Mutating a nanobody against a Methanocella response regulator

The target is a CheY-like response regulator from Methanocella, possibly one domain of a larger protein. All structures and binding effects described here are computed, and none has been measured.

Target sequence: MPMIECSPACRVGIAIVEDEKELVKVYEKAFSRRKIEICFIAYDGLEAVKLYLSCTPRPHAVLMDYRLPIMNGLEATSEIKKIDPEAKVIFLSADVSVRDDAMKAGAFAFLKKPASLKEILDTVQKALGRIPAV

Starting nanobody: DVQLVESGGGVVQPGGSLRLSCVASGYTSSFLYTGWYRQAPGKEREKVAHITSSGFTEYADSAKGRFTISRDESKNTVYLQMNSLRPEDTAAYYCRAIPLDSIEWYWGQGTLVTVSS

Predicted complex (target, then binder):
Amino acid sequence: MPMIECSPACRVGIAIVEDEKELVKVYEKAFSRRKIEICFIAYDGLEAVKLYLSCTPRPHAVLMDYRLPIMNGLEATSEIKKIDPEAKVIFLSADVSVRDDAMKAGAFAFLKKPASLKEILDTVQKALGRIPAV
Amino acid sequence: DVQLVESGGGVVQPGGSLRLSCVASGYTSSFLYTGWYRQAPGKEREKVAHITSSGFTEYADSAKGRFTISRDESKNTVYLQMNSLRPEDTAAYYCRAIPLDSIEWYWGQGTLVTVSS
Repeated sequence: MPMIECSPACRVGIAIVEDEKELVKVYEKAFSRRKIEICFIAYDGLEAVKLYLSCTPRPHAVLMDYRLPIMNGLEATSEIKKIDPEAKVIFLSADVSVRDDAMKAGAFAFLKKPASLKEILDTVQKALGRIPAV
Repeated sequence: DVQLVESGGGVVQPGGSLRLSCVASGYTSSFLYTGWYRQAPGKEREKVAHITSSGFTEYADSAKGRFTISRDESKNTVYLQMNSLRPEDTAAYYCRAIPLDSIEWYWGQGTLVTVSS
């Protein structure tokens, strides 16, 4: 697959994988206020896998929703980790029953929806290495 | 040249079973995603189930508990085992797949499933 040159900011930035466009706008605004660079935005799990693979440099972290069209977040996380075991995926789900599966797939963290913007921002900054993980 | 060929369709009574096969040829790498879709007369095509290259599966609500998707990599084949068939399962069934290193989706020709007494 041809590699796509992505913004150098991807090395220190995040990818957003979320099918609800209004929620993506909320994340964009929140991340902008904290000077968190957005590497790419994907609206389904298959798109996320393909963008992650083709991006050079790859995003430092991925904010991954569970319920997605085509491929769900667990499937996408597993495919990404298969290709890049060092990927840092922050998993978001309203369904806590998938927590163990997400962590077994190699997720960096699991957040239950609805999560506050504070919780999401704190977790994103830990994944980006801006604050210590607990 | 990538080709997907479905087989295993037919006419069965309600409560019966069928196993559909989707055989891929013309490609040597794994498909990232292989799915079964169906289209009943007058309706839009809808997903029934899919399987990823990592072996994860997902089912439409209408298929859960009755249908099982599986893969045999040695035969380049994805199966859909359909049990407890109902008249509303009557449709043309299609497989759809995308390789990891392609932007193009591939579709099979379809195989007809008819569930009637």

Residues are numbered sequentially along each chain, without an antibody numbering scheme. The starting binder sits across a mostly helical surface. Its CDR1 residues L32 and Y33 cover a largely hydrophobic patch that includes target L46, V49, I70 and M71. CDR2 hydrogen-bonds to target E75 and E79, while the CDR3 backbone hydrogen-bonds to target K50. Every mutation below is in the binder, and each trial is made on and compared with the running best.

Trial 1. What does H50Y do in CDR2, where the histidine lies against target E75 and hydrogen-bonds to it? Result: Predicted affinity falls sharply. The model cannot place the variant reliably, so its contacts are unknown. Tyrosine may be too long for this spot.

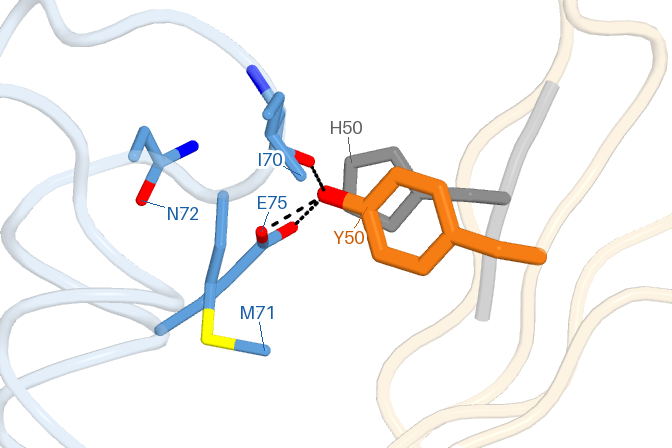
H50Y near target I70, M71, N72 and E75, with the old side chain gray, the new one orange and the target's residues blue. Only one of the repeated predictions is pictured each time, with dashes for its possible hydrogen bonds; the text counts only contacts that most of the models share.

Trial 2. How does F56S fare, given that this CDR2 ring rests on target L74, E75 and S78? Result: The variant comes out far behind in the prediction, with no dependable placement. Serine probably leaves bare the stretch of helix that the ring covered.

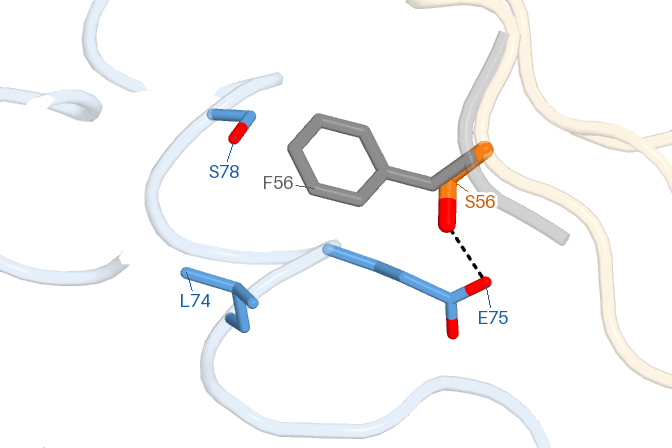
F56S beside target L74, E75 and S78.

Trial 3. What happens with S53K and L100F together? Binder S53 hydrogen-bonds to target E79, while binder L100 touches target L53 and bonds through its backbone to target K50. Result: Predicted binding is weaker, and the binder's position is uncertain. Either larger side chain could crowd the interface, but their effects cannot be separated.

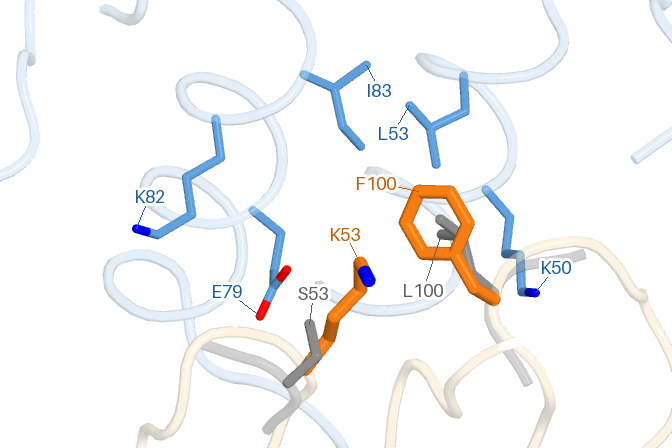
S53K and L100F with target K50, L53, E79, K82 and I83.

Trial 4. What is the effect of Y33P in CDR1, where the tyrosine leans on target I70 and M71? Result: The mutation is expected to hurt badly, and no trustworthy complex emerges. Proline removes the aromatic surface and restricts the backbone, and either could unsettle the loop.

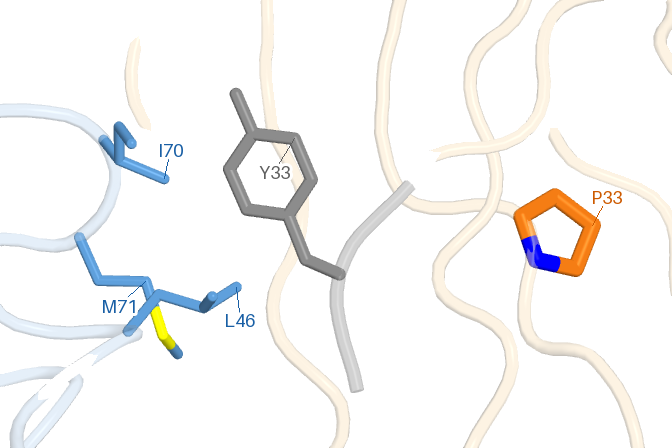
Y33P, laid onto the earlier design's pose, with target L46, I70 and M71.

Trial 5. What does I103D do at a CDR3 position that has no steady contact with the target? Result: Predicted affinity rises sharply, and this becomes the running best. D103 only grazes target M1 and K50. Elsewhere, binder S54 gains a hydrogen bond to target S78, and binder T52 loses its bond to target E79. These contacts hardly explain so large a gain, though an acid may suit the positive charges of target K50 and the nearby amino terminus.

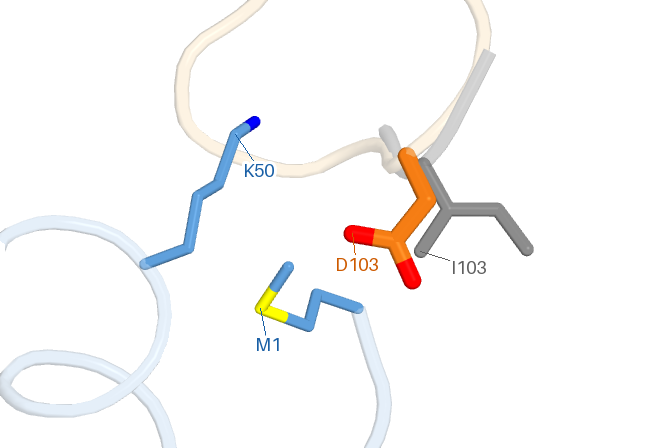
I103D near target M1 and K50.

Trial 6. How do L100K and D101S fare as a pair? Binder L100 touches target L53 and bonds through its backbone to target K50, while binder D101 now shares a backbone hydrogen bond with target M1. Result: The pair comes out behind in the prediction. K100 keeps the backbone bond but loses target L53, and S101 gives up target M1 and just brushes target K50. Both mutations make the loop more positive near a target lysine, which may be unfavorable, but neither is tested alone.

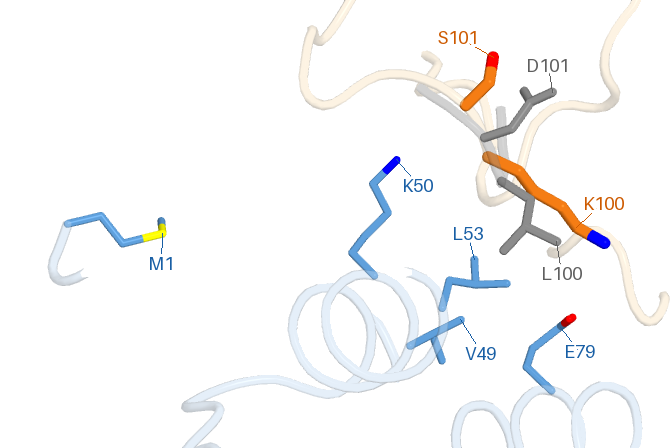
L100K and D101S with target M1, V49, K50, L53 and E79.

Trial 7. What about S54H, where the CDR2 serine hydrogen-bonds to target S78 and E79? Result: Predicted binding is weaker. H54 keeps the bonds to target E79 and lies against it and K82, but loses the bond to S78. Binder T52 regains its bond to target E79. The ring may fit this polar site less well than a compact side chain.

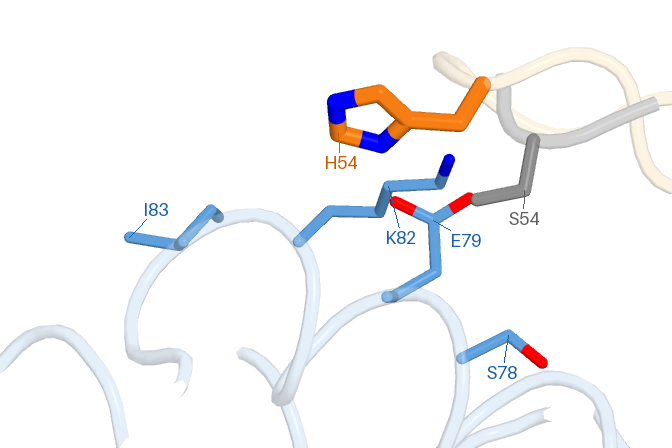
S54H with target S78, E79, K82 and I83.

Trial 8. What does D103E do, lengthening the binder acid that grazes target M1 and K50? Result: Predicted affinity is essentially unchanged, and D103 stays. The glutamate settles against target M1. The similar outcomes suggest that charge or polarity matters more here than exact reach.

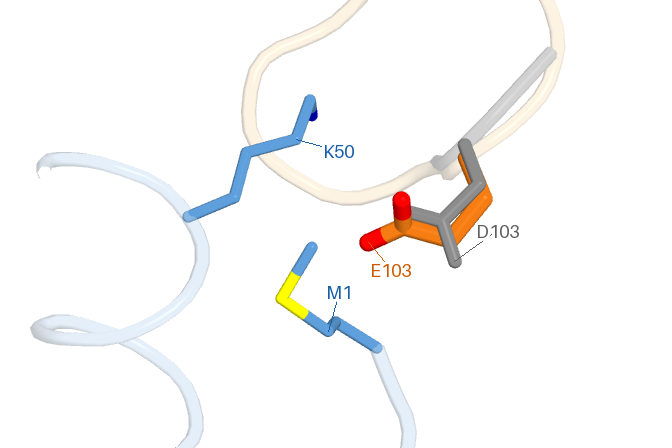
D103E near target M1 and K50.

Trial 9. How does S54N compare with the serine and its bonds to target S78 and E79? Result: The two come out about level in the prediction, so serine stays. N54 keeps those partners and adds hydrogen bonds to target K82 and the backbone of S78. Extra bonds need not add strength, perhaps because these polar groups must give up water to form them.

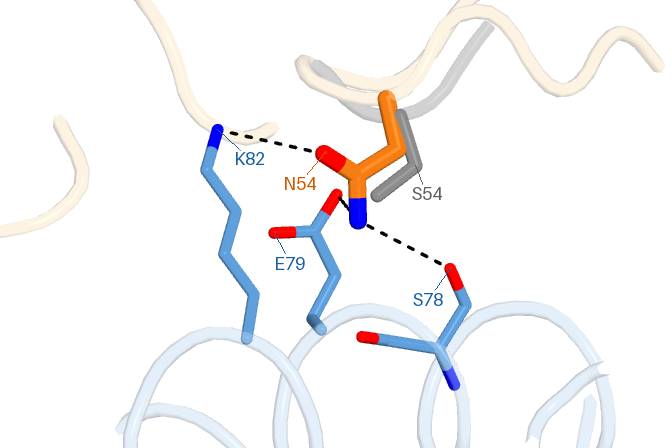
S54N with target S78, E79 and K82.

Trial 10. What does H50Y do with D103 in place, when the histidine still touches and bonds to target E75? Result: Predicted affinity drops steeply. Y50 keeps the E75 contacts and reaches the backbone of target I70, while binder S54 loses its bond to target S78. The longer side chain may nudge CDR2 out of its preferred position.

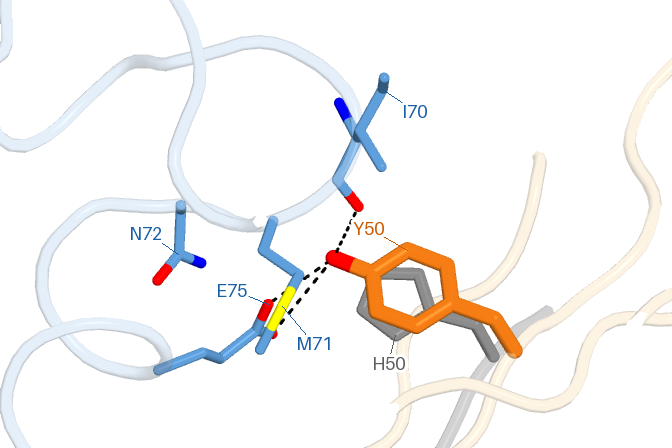
H50Y with target I70, M71, N72 and E75.

Trial 11. What follows from T52M, where the CDR2 threonine nestles against target M71 and E75? Result: Predicted binding is much weaker, and the model finds no reliable arrangement. The space probably suits a short, branched side chain better than a long methionine.

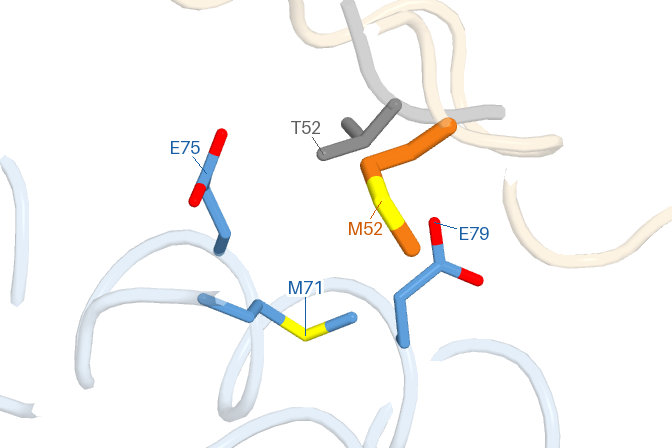
T52M with target M71, E75 and E79.

Trial 12. How do H50R and W105Y fare together? Binder H50 bonds to target E75, and binder W105 in CDR3 rests on target L46. Result: The variant comes out far behind in the prediction. R50 forms a salt bridge with target E75 and bonds to the backbone of I70, while Y105 leaves target L46 and only skims K50. Binder S53 gains a bond to target K82, but binder Y33, T52 and S54 lose contacts with target I70, E75 and S78, respectively. The interface seems to shift, and either mutation could be responsible.

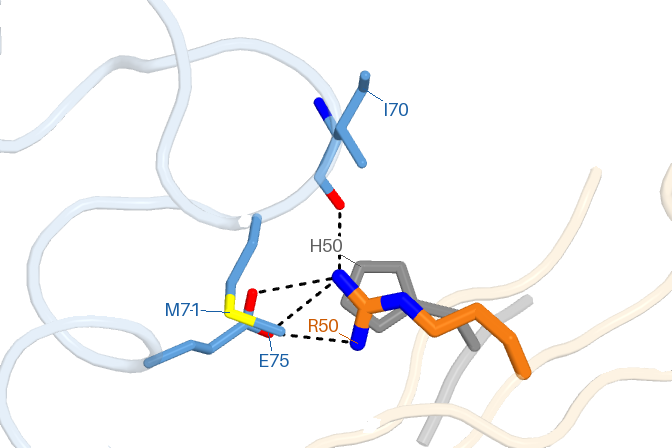
H50R with target I70, M71 and E75.

Trial 13. What does I98S do in CDR3, where the isoleucine lies against target L46 and K50? Result: Predicted affinity rises, making this the running best. S98 hydrogen-bonds to target K50, although binder L100 loses its backbone bond to that lysine and binder S54 loses its bond to target S78. A small hydroxyl side chain may suit the lysine's charged tip better than a hydrocarbon does.

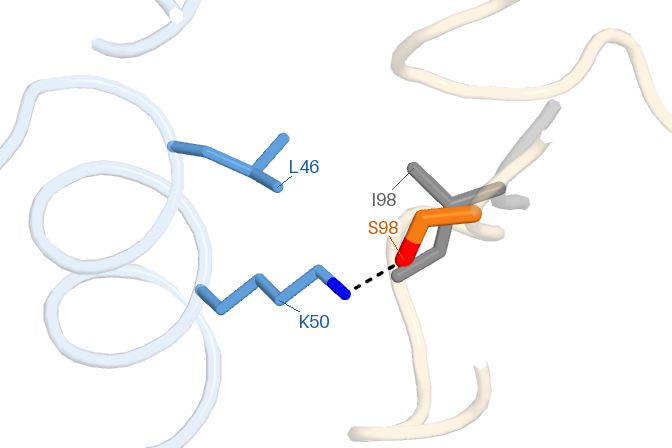
I98S with target L46 and K50.

Trial 14. With S98 also present, what does H50Y do in place of the histidine bonded to target E75? Result: The mutation is expected to hurt. Y50 retains the E75 contacts and again bonds to the backbone of target I70, with no other contacts changing. The contacts do not explain the loss, though a tight space remains plausible.

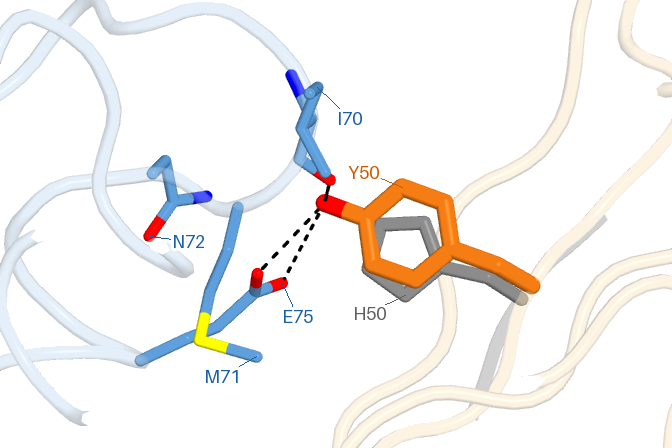
H50Y beside target I70, M71, N72 and E75.

Trial 15. What happens with L32Y, where the CDR1 leucine sits among target L46, V49, K50, M71 and E79? Result: Predicted affinity falls. Y32 touches target L46 and bonds to E79 but loses the other neighbors. Binder Y33 gains contact with target L46, and binder Y33 and K47 bond to the backbone of target I70. Meanwhile, binder T52 leaves target M71 and E75, and binder S53 loses its bond to target E79. The ring probably fits the leucine's hollow poorly and shifts the binder.

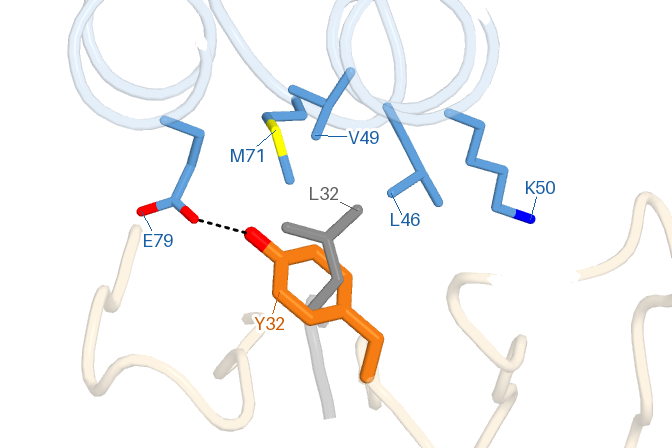
L32Y with target L46, V49, K50, M71 and E79.

Trial 16. How do S54T and E58N fare together in CDR2? Binder S54 now bonds to target E79 and K82, while binder E58 bonds to target N72 and lies against the like-charged E75. Result: The pair comes out ahead in the prediction and becomes the running best. T54 bonds to target S78 and E79 and fits against both and K82. N58 has only slight contact with target N72 and E75, and binder S53 gains a backbone bond to target E79. Closer packing and relief of charge repulsion are both plausible, and neither mutation can take the credit alone.

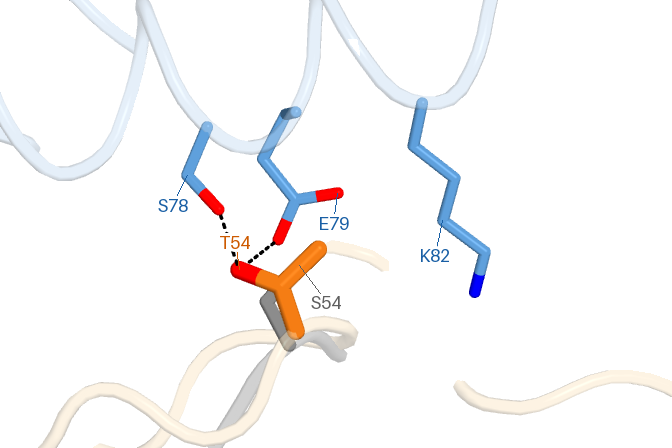
S54T with target S78, E79 and K82.

Trial 17. What does W105L do, given that this CDR3 tryptophan spans target L46 and I70? Result: Predicted binding is far weaker. L105 reaches only target L46, which binder S98 now touches too. Binder T52 loses its bond to target E79, and binder L100 leaves target L53. Leucine seems too small to replace the broad ring.

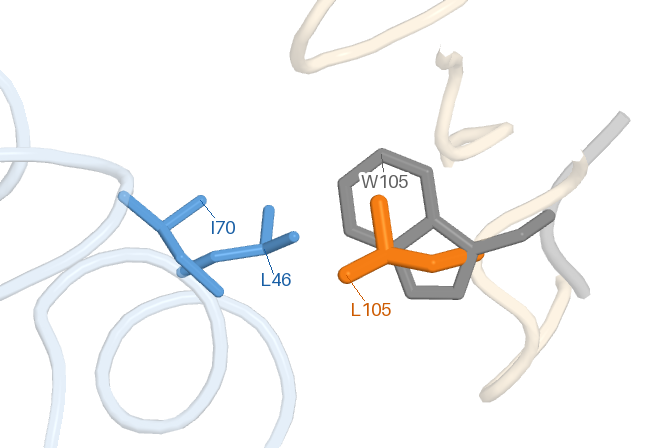
W105L with target L46 and I70.

The best design overall comes from trial 16 and carries S54T, E58N, I98S and I103D. Its predicted binding is far stronger than that of the starting design, and its interface is modelled with confidence.

Final nanobody: DVQLVESGGGVVQPGGSLRLSCVASGYTSSFLYTGWYRQAPGKEREKVAHITSTGFTNYADSAKGRFTISRDESKNTVYLQMNSLRPEDTAAYYCRASPLDSDEWYWGQGTLVTVSS

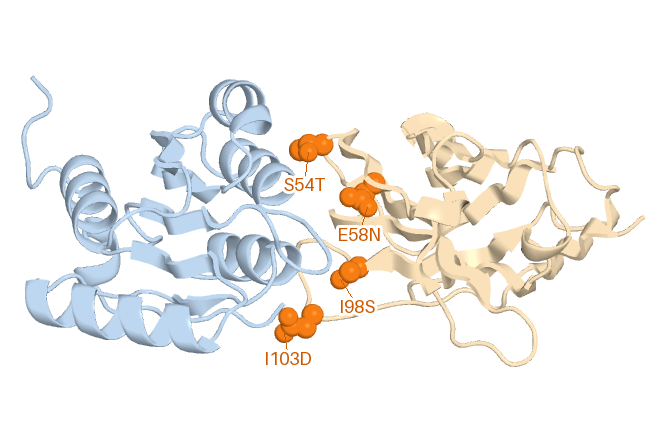
The whole final complex, with the target pale blue, the binder pale orange and the side chains that differ from the start as orange spheres.

What does this target want from a binder? The predictions favor hydrophobic cover from binder L32, Y33 and W105 over the patch around target L46, I70 and M71, with binder F56 against target L74, E75 and S78. At target E75, they favor histidine at binder position 50 and threonine at 52. Around target S78, E79 and K82, they favor compact hydrogen-bonding side chains at binder positions 53 and 54. A neutral residue at binder position 58 may help, though it is tested only alongside T54. Near target K50 and M1, they favor serine at binder position 98 and either acid at 103.

The predictions argue against larger side chains at binder positions 32, 50 and 52, a histidine ring at 54, and loss of the aromatic rings at 33, 56 and 105. Paired mutations hint that added positive charge in CDR3 is also best avoided. In these models, a new hydrogen bond or salt bridge is no guarantee of improvement, especially when the surrounding fit is disturbed.